Mutations in a minibinder against a lipocalin-like protein

The target is a lipocalin-like domain-containing protein from Mucilaginibacter.

Target sequence: MLTLRKFAFLICPLGLLGASAVNSLEGTYEYAGGIYNNKAEAASKEYKLQRRYNDAEYEATFIEPGQDTIVYEQGKYALPNDSTCLEIQTYSREPSKTLNKTMFYKYRISHDTLTFRGTLPNGTTVQEYWKKVSR

Starting binder sequence: SYDNLLDIVKAIDFDSMNAEDLKHQIYVMFKIMAGVMAEEESEKVKKKYEDIIEGNPDISRDELKELAEEVQDILIEGIKKAKAAAQ

A model of the two together, with the target as the first chain:
């Protein structure tokens, strides 16, 4: 007489650890400069810009010493593959040309630096560097 | 995830856009289609709607909104099919 038993899947911890970094941007990143229409710009020395990503959403903040932190942008994101980031801005503190529009960016993560590349609606080419901060 | 992608595509607000922004969003949706639909199918959709837009240089904002809504519906169905096939 054969008895069918319920199979318990053993989840290998190594497989879980090796896969997690490619499928999300989760973390907090600080603006480290960019290239706009082929002209390099350095990050400000007077304030910081940060972007925080969870599994589906992002929040952008302006941080100035001695001042309350200001959330200036929020939205949703998706990574349809390992080099494409789609964002839709759902909140902006100031009037925004990209509010409720989907933006198509290329991205790459290298040595804790998140690089975004794209073209803004006005035709400006953008390459931005966002360095992951410890949190 | 396909759920995050659906949420993004569904959240696009065409009502607030002028004609230039509507065209831009249609082309963004074509790029998303290329990543989630079969190449032949996504190219057919892109060709159809590009021909309408390029063949009508006087196309109105309201006509572009209708086209964007059609493209959005096709894209949403394509993402749903890709999600179902992955399960």
């Amino acid at each position: 007489m054969l008895t069918l038993r319920k199979f318990a899947f053993l989840i290998c911890p190594l497989g879980l650890l090796g896969a997690s970094a490619v499928n999300s941007l989760e973390g907090t990143y600080e603006y480290a400069g960019g290239i706009y229409n082929n002209k390099a710009e350095a990050a400000s020395k007077e304030y910081k810009l940060q972007r925080r990503y969870n599994d589906a959403e992002y929040e952008a903040t302006f941080i100035e010493p001695g001042q309350d932190t200001i959330v200036y942008e929020q939205g949703k994101y998706a990574l349809p593959n390992d080099s494409t980031c789609l964002e839709i801005q759902t909140y902006s503190r100031e009037p925004s040309k990209t509010l409720n529009k989907t933006m198509f960016y290329k991205y790459r993560i290298s040595h804790d630096t998140l690089t975004f590349r794209g073209t803004l609606p006005n035709g400006t080419t953008v390459q931005e560097y966002w360095k992951k901060v410890s949190r | 995830s396909y759920d995050n992608l659906l949420d993004i595509v569904k959240a696009i607000d065409f009502d607030s856009m002028n004609a230039e922004d509507l065209k831009h969003q249609i082309y963004v949706m074509f790029k998303i289609m290329a990543g989630v639909m079969a190449e032949e199918e996504s190219e057919k959709v892109k060709k159809k709607y590009e021909d309408i837009i390029e063949g009508n240089p006087d196309i109105s904002r309201d006509e572009l909104k209708e086209l964007a809504e059609e493209v959005q519906d096709i894209l949403i169905e394509g993402i749903k099919k890709a999600k179902a096939a992955a399960q």

All structures and outcomes here come from computed predictions of the interface, not from measurements.

The first mutant carries D13E, in the loop after the binder's first helix, and predicted binding is essentially unchanged. D13 rests against target N100, and the two residues share a hydrogen bond between their backbones. Glutamate keeps both contacts and adds another hydrogen bond to N100, with no evident benefit. The backbone pairing, which either residue can supply, may be what matters. The starting design remains the parent sequence, the one on which the next mutant is built.

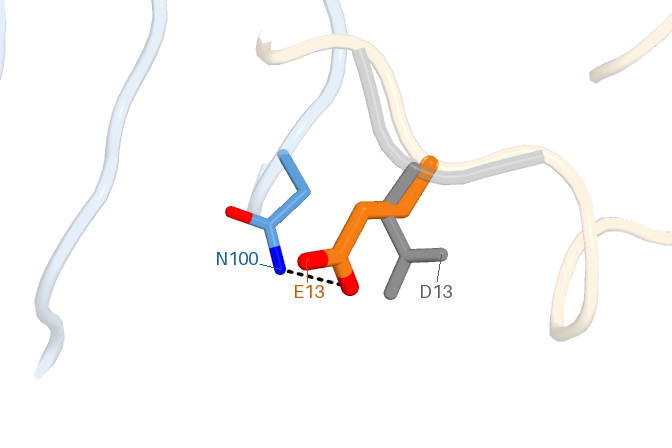
D13E beside target N100, with the old side chain in gray, the new one in orange and the target in blue. In every panel, a dashed line is a polar contact in that particular model; the description keeps to bonds found in a majority of the models.

I8D, in the first helix, is predicted to destabilize the complex severely. The isoleucine lies across the target's strands, touching K76, Y77, A78, L86, I88 and T102. With aspartate there, the binder cannot be placed reliably on the target, so there are no new contacts to inspect. A likely cause is the cost of stripping water from a short, charged side chain to set it on a largely nonpolar patch. The mutation is dropped.

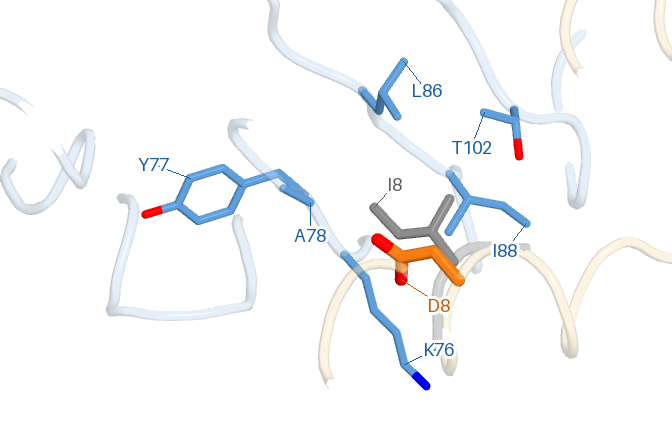
I8D laid onto the parent's pose, among target K76, Y77, A78, L86, I88 and T102.

With I8V at the same position, the modelled interface improves. Valine is also hydrophobic and branched at the beta carbon, but it is one carbon smaller. It stays in contact with target K76, Y77, I88 and T102 while letting go of A78 and L86, and binder I12 now reaches target I88. Perhaps the smaller side chain lets the helix and the following loop settle more comfortably against the strands. I8V enters the parent sequence.

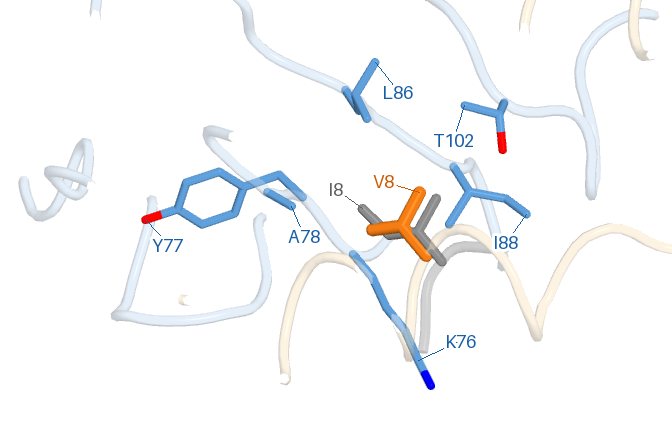
I8V with target K76, Y77, A78, L86, I88 and T102.

G35E, in the binder's second helix, is predicted to stabilize the complex greatly. Glycine makes no lasting contact with the target, whereas glutamate hydrogen bonds to target N81, lies against F104 and forms a salt bridge with K106. Elsewhere on the helix, binder H24 picks up target P121. Glutamate seems well matched to this mixed surface, with methylene groups for the aromatic ring and a carboxylate for the amide and the lysine. Replacing a glycine may also steady the helix itself. G35E is carried forward along with I8V.

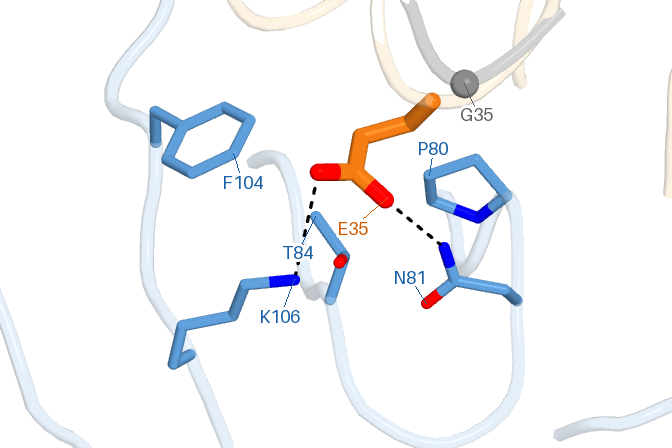
G35E with target P80, N81, T84, F104 and K106.

The next mutant has E35Y, and predicted binding is sharply reduced. Tyrosine finds plenty to touch, spreading over target P80, N81, T84 and F104 and hydrogen bonding to T84. But the hydrogen bond to N81 and the salt bridge with K106 are gone. Covering more surface apparently does not make up for losing the carboxylate's polar partners, and the parent sequence keeps E35.

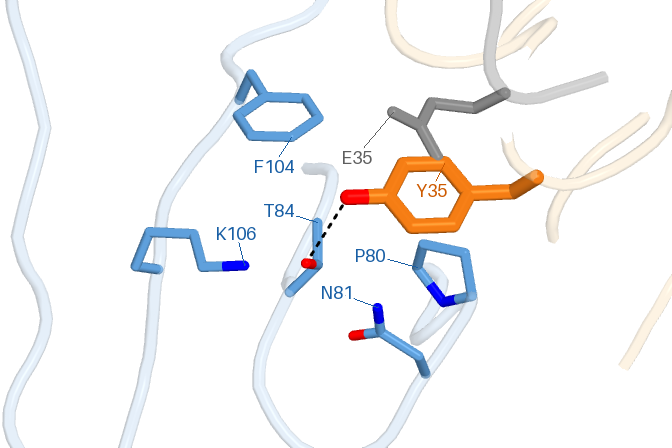
E35Y near target P80, N81, T84, F104 and K106.

With tryptophan in that place, E35W, the modelled interface deteriorates badly. The indole sits against target P80, T84, L86 and F104, replacing neither the glutamate's hydrogen bond nor its salt bridge. Binder V28 gains a contact with target F104, while binder H24 loses target P121. Since the tyrosine mutant suffers without losing that H24 contact, the simpler reading of both results is that an aromatic ring cannot stand in for the carboxylate. E35 stays.

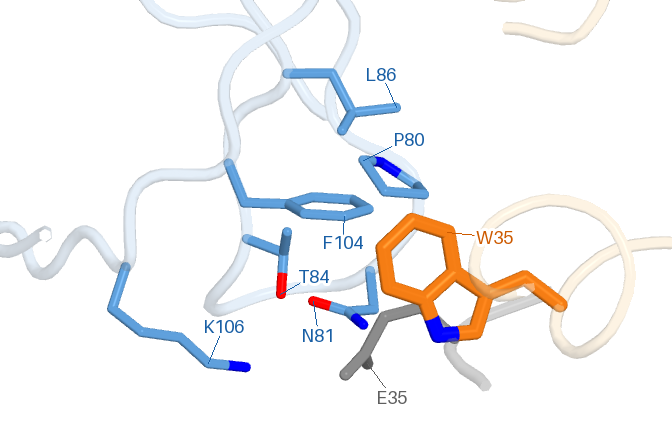
E35W with target P80, N81, T84, L86, F104 and K106.

Back in the first helix, V8H leaves predicted binding about the same. Histidine gives up valine's contact with target K76, touches Y77, A78, L86, E87 and I88, and hydrogen bonds to T102. Other residues adjust too. Binder N4 leaves target A56 and A78 and moves its hydrogen bond from the backbone of D55 to that of Y77, while binder E35 gains packing and a hydrogen bond with target T84. So the site can take a larger, more polar residue, possibly because the flat ring both packs and finds a polar partner. With no net gain, V8 is retained.

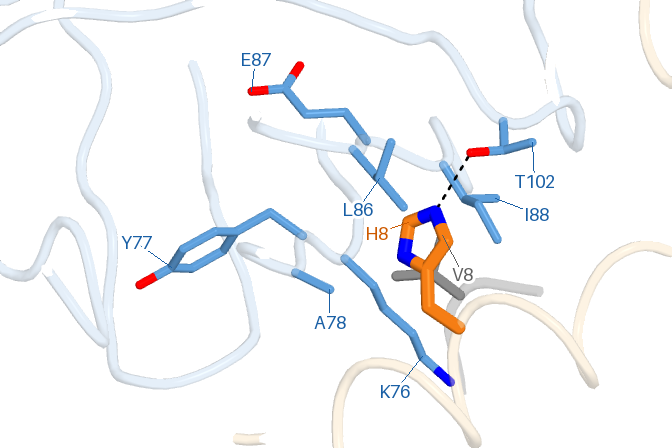
V8H among target K76, Y77, A78, L86, E87, I88 and T102.

Q25Y, in the second helix, is predicted to impair binding severely. Glutamine lies along target K101 and hydrogen bonds to the backbone of T102. Tyrosine does neither and contacts target F104 instead, with the binder shifted on the surface. In that pose binder D13 loses both its packing and its backbone hydrogen bond with target N100, and binder M17 comes away from target K101. The glutamine may therefore help hold the neighbouring loop in register with this strand. The parent sequence keeps it.

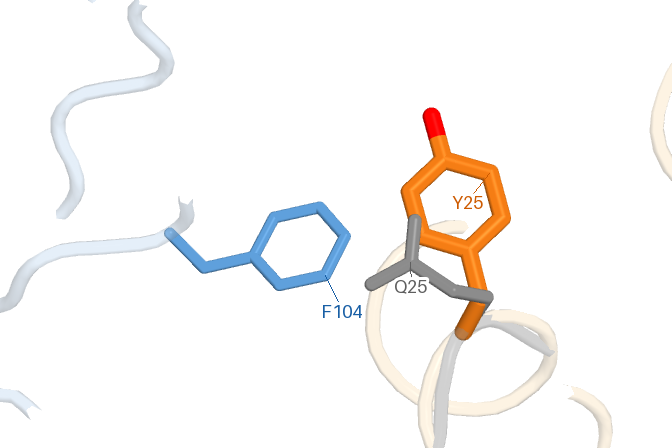
Q25Y beside target F104, with the old binder laid onto the new pose.

Q25I puts a branched aliphatic residue at the same site, and predicted binding is greatly reduced. No trustworthy arrangement of the complex emerges, so contacts cannot explain the result directly. Chemically, though, an isoleucine side chain has no way to reproduce the amide's hydrogen bond to the backbone of target T102, the same bond that tyrosine loses. This mutant is set aside.

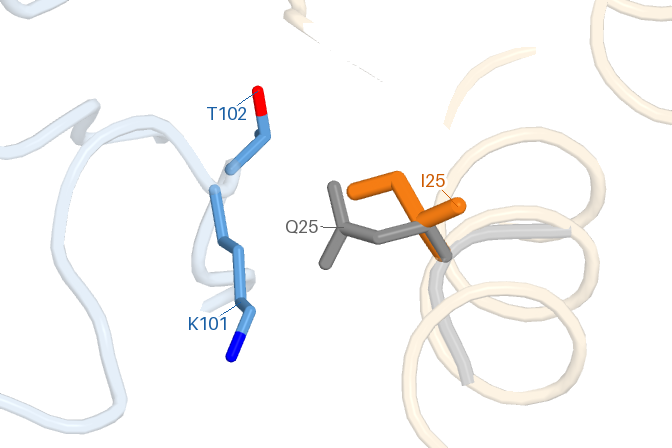
Q25I laid onto the parent's pose, next to target K101 and T102.

A11L, near the end of the first helix, is predicted to improve binding. Alanine touches only target I88, while leucine spans I88 and K76. Binder D7 now also lies against target K76 and forms a salt bridge with it, and binder V8 trades its packing against target T102 for A78. Plausibly the leucine covers the aliphatic stem of the lysine and helps present its charged tip to the aspartate. A11L joins I8V and G35E in the parent sequence.

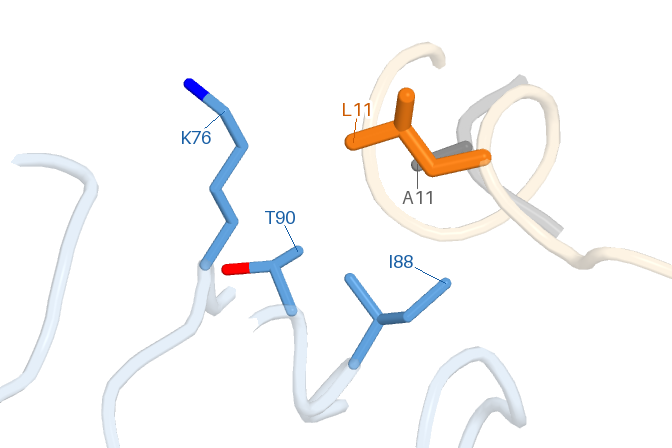
A11L with target K76, I88 and T90.

On this background, E35L makes the modelled interface deteriorate sharply. In the current parent, E35 touches target P80 and F104 and hydrogen bonds to N81, although the salt bridge with K106 no longer shows. The mutant docks differently, with L35 against target K76, Y77, L86, E87 and I88 and its backbone hydrogen bonded to T102. That is much of the patch normally occupied by binder V8. Removing the polar anchor while adding a hydrophobic side chain seems to cost the binder its original orientation. The mutation is not kept.

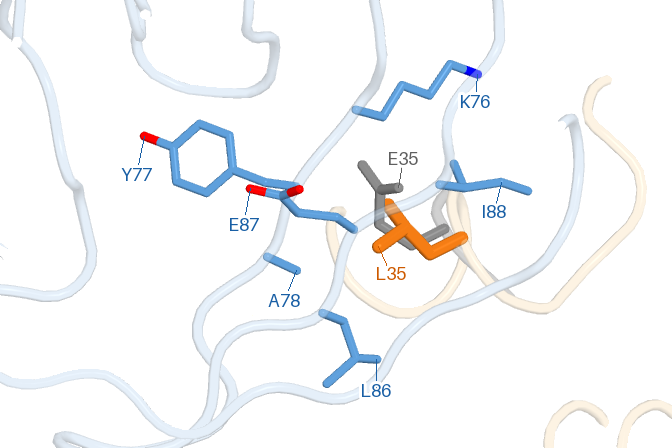
E35L with target K76, Y77, A78, L86, E87 and I88, with the old binder laid onto the new pose.

V8I restores the starting residue at position 8 and is predicted to destabilize the complex. In the present parent, valine contacts target K76, Y77, A78, L86 and I88, and its backbone hydrogen bonds to T102. Isoleucine touches all of these residues but lacks that hydrogen bond. Binder L5 also loses its packing against target P80, as does binder D7 against target K76. The extra carbon may hold the helix a little off the surface, though the tolerance of histidine suggests that shape matters as well as size. V8 remains.

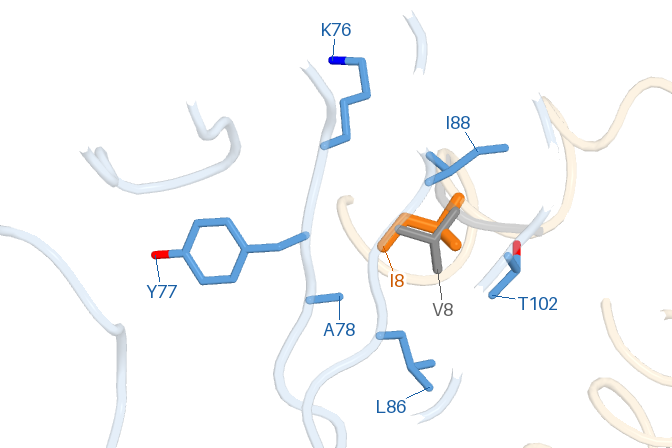
V8I among target K76, Y77, A78, L86, I88 and T102.

With E35V, predicted binding is reduced. The glutamate's contacts with target P80, N81 and F104 disappear from this position, and the binder again adopts another pose. V35 lands on target K76, Y77, L86, E87, I88 and T102, with a hydrogen bond from its backbone to T102. As with leucine, a nonpolar residue here appears unable to maintain the original docking, though the contacts do not show why valine's penalty is milder. The parent sequence is left as it is.

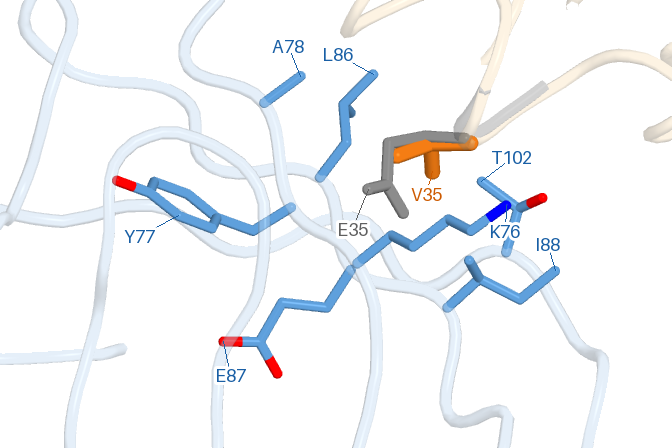
E35V with target K76, Y77, A78, L86, E87, I88 and T102, with the old binder laid onto the new pose.

I12Q, in the loop between the helices, has no appreciable effect on predicted binding. Glutamine leans on target T102 just as isoleucine does, and nearby binder V8 exchanges its packing against target A78 for T102. A polar side chain serving as well as a hydrophobic one suggests that this contact depends little on burying nonpolar surface. I12 is retained.

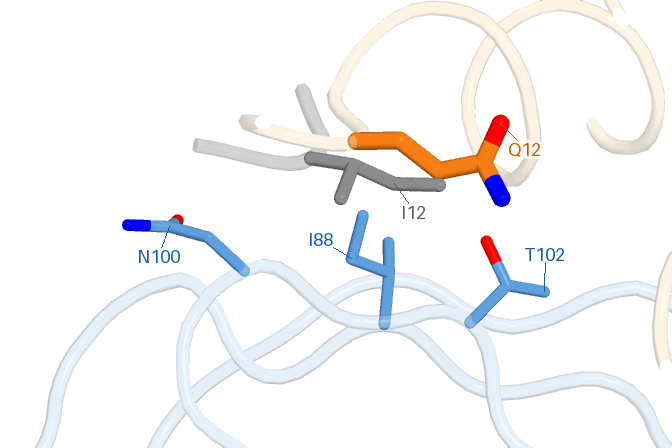
I12Q near target I88, N100 and T102.

In the second helix, K31L leaves the modelled interface about as favorable as before. Lysine and leucine both rest against target F104. Presumably the lysine meets the ring with its hydrocarbon stem, which leucine can mimic, and its positive charge contributes little to the interface. The mutation is not carried forward.

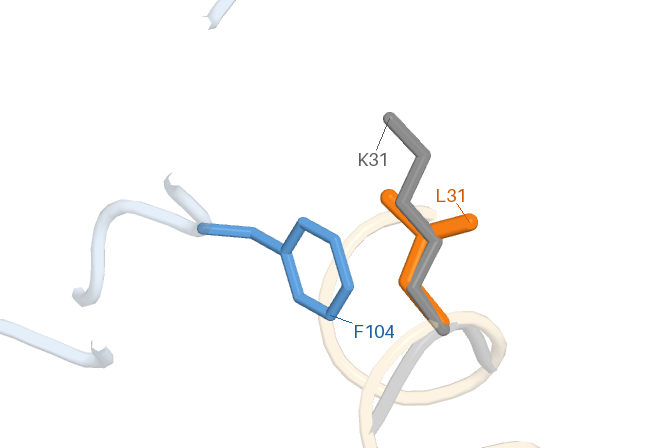
K31L beside target F104.

D13G removes a side chain from the binder's loop, and predicted binding is effectively unchanged. The packing against target N100 goes, but the hydrogen bond between the two backbones survives. Aspartate, glutamate and glycine all make this bond and all fare about equally, which supports the idea that position 13 contributes mainly through its main chain. The parent sequence keeps D13.

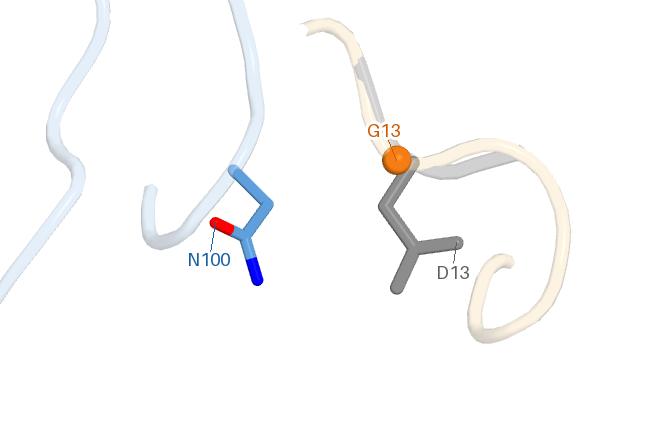
D13G beside target N100.

Q25V, in the second helix, is predicted to destabilize the complex strongly. Where glutamine reaches target K101 and the backbone of T102, the short valine makes no persistent contact at all. The effect extends to the first helix, where binder D7 no longer lies against target K76 and binder V8 loses target A78 and L86. Tyrosine, isoleucine and valine differ widely in size and all fare poorly, which points to the glutamine's reach and hydrogen bonding as the important features. Q25 stays.

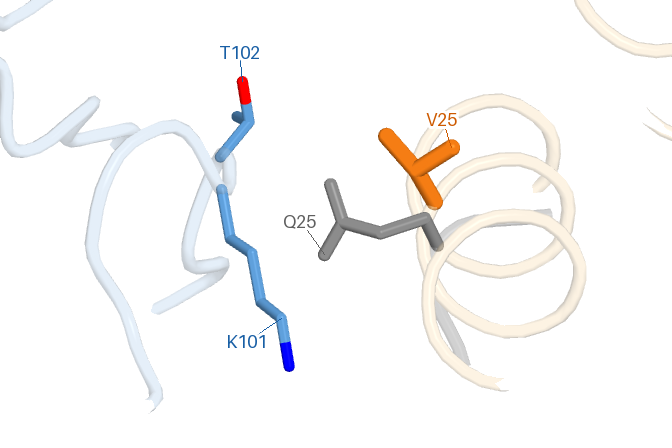
Q25V with target K101 and T102.

For L11M, in the first helix, predicted binding is much the same as the parent's. Methionine keeps the contact with target K76 but not with I88. Binder V8 shifts its packing from target A78 to T102, and binder E35 loses touch with target P80. Alanine here reaches only target I88 and does less well than leucine, so reaching K76 looks like the more useful part of leucine's role. L11 is retained.

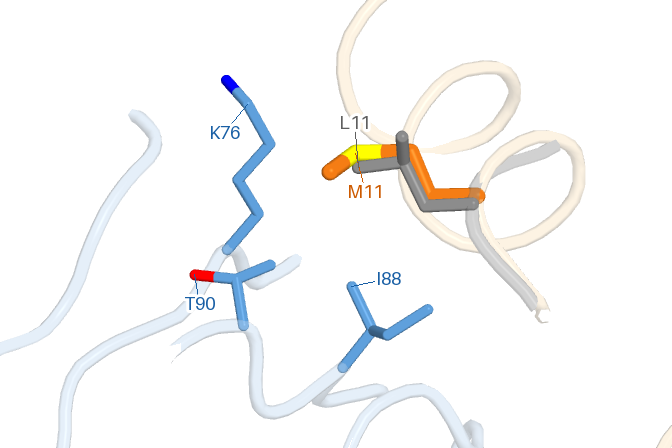
L11M with target K76, I88 and T90.

V8A trims position 8 to a methyl group and is predicted to impair binding greatly. Valine is well seated on target K76, Y77, A78, L86 and I88, whereas alanine only grazes A78, I88 and T102. Binder D7 loses both its packing and its salt bridge with target K76, and binder D13 stops packing against target N100. Alanine is probably too small to fill the site, and the neighbouring contacts loosen with it. The parent sequence keeps valine.

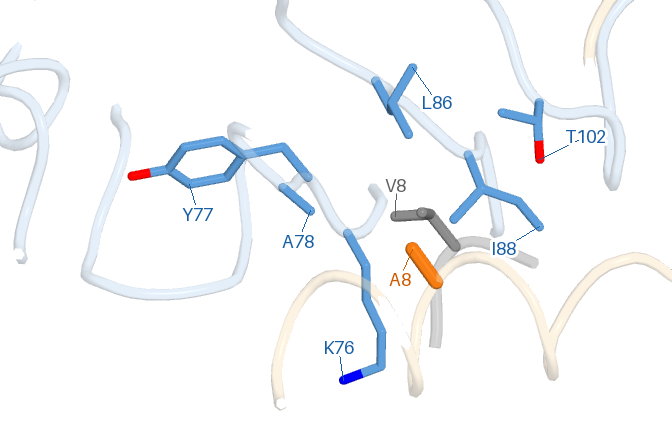
V8A among target K76, Y77, A78, L86, I88 and T102.

The best design of the run carries I8V, A11L and G35E, and its predicted binding is greatly improved over that of the starting design. Its interface is modelled with confidence.

Final binder sequence: SYDNLLDVVKLIDFDSMNAEDLKHQIYVMFKIMAEVMAEEESEKVKKKYEDIIEGNPDISRDELKELAEEVQDILIEGIKKAKAAAQ

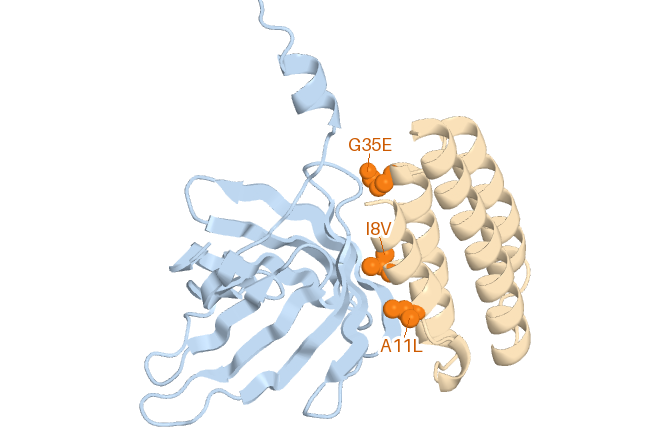
The whole final complex, with the target in pale blue, the binder in pale orange and the side chains changed by I8V, A11L and G35E as orange spheres.

Against this target, the predictions favor a binder that combines a well-fitted hydrophobic contact from its first helix with polar anchors from its second. Binder position 8 sits on the patch formed by target K76, Y77, A78, L86 and I88, where valine is favored and histidine does about as well. Isoleucine is less suitable, and the tiny alanine and charged aspartate are the ones to avoid most. At position 11 the predictions prefer a nonpolar side chain long enough to reach target K76, either leucine or methionine, with binder D7 alongside to pair with the lysine's charge.

On the second helix, they favor glutamine at position 25, hydrogen bonded to the backbone of target T102, and glutamate at position 35, hydrogen bonded to target N81 and lying against F104. Every aromatic or aliphatic replacement tried at these two positions reduces predicted binding, and several move the binder out of its pose. Binder positions 12, 13 and 31 are more forgiving, at least of mutations that preserve the contact with target T102, the backbone hydrogen bond to N100 and the contact with F104, respectively. The main thing to avoid, in these predictions, is trading a well-placed polar side chain for more hydrophobic surface.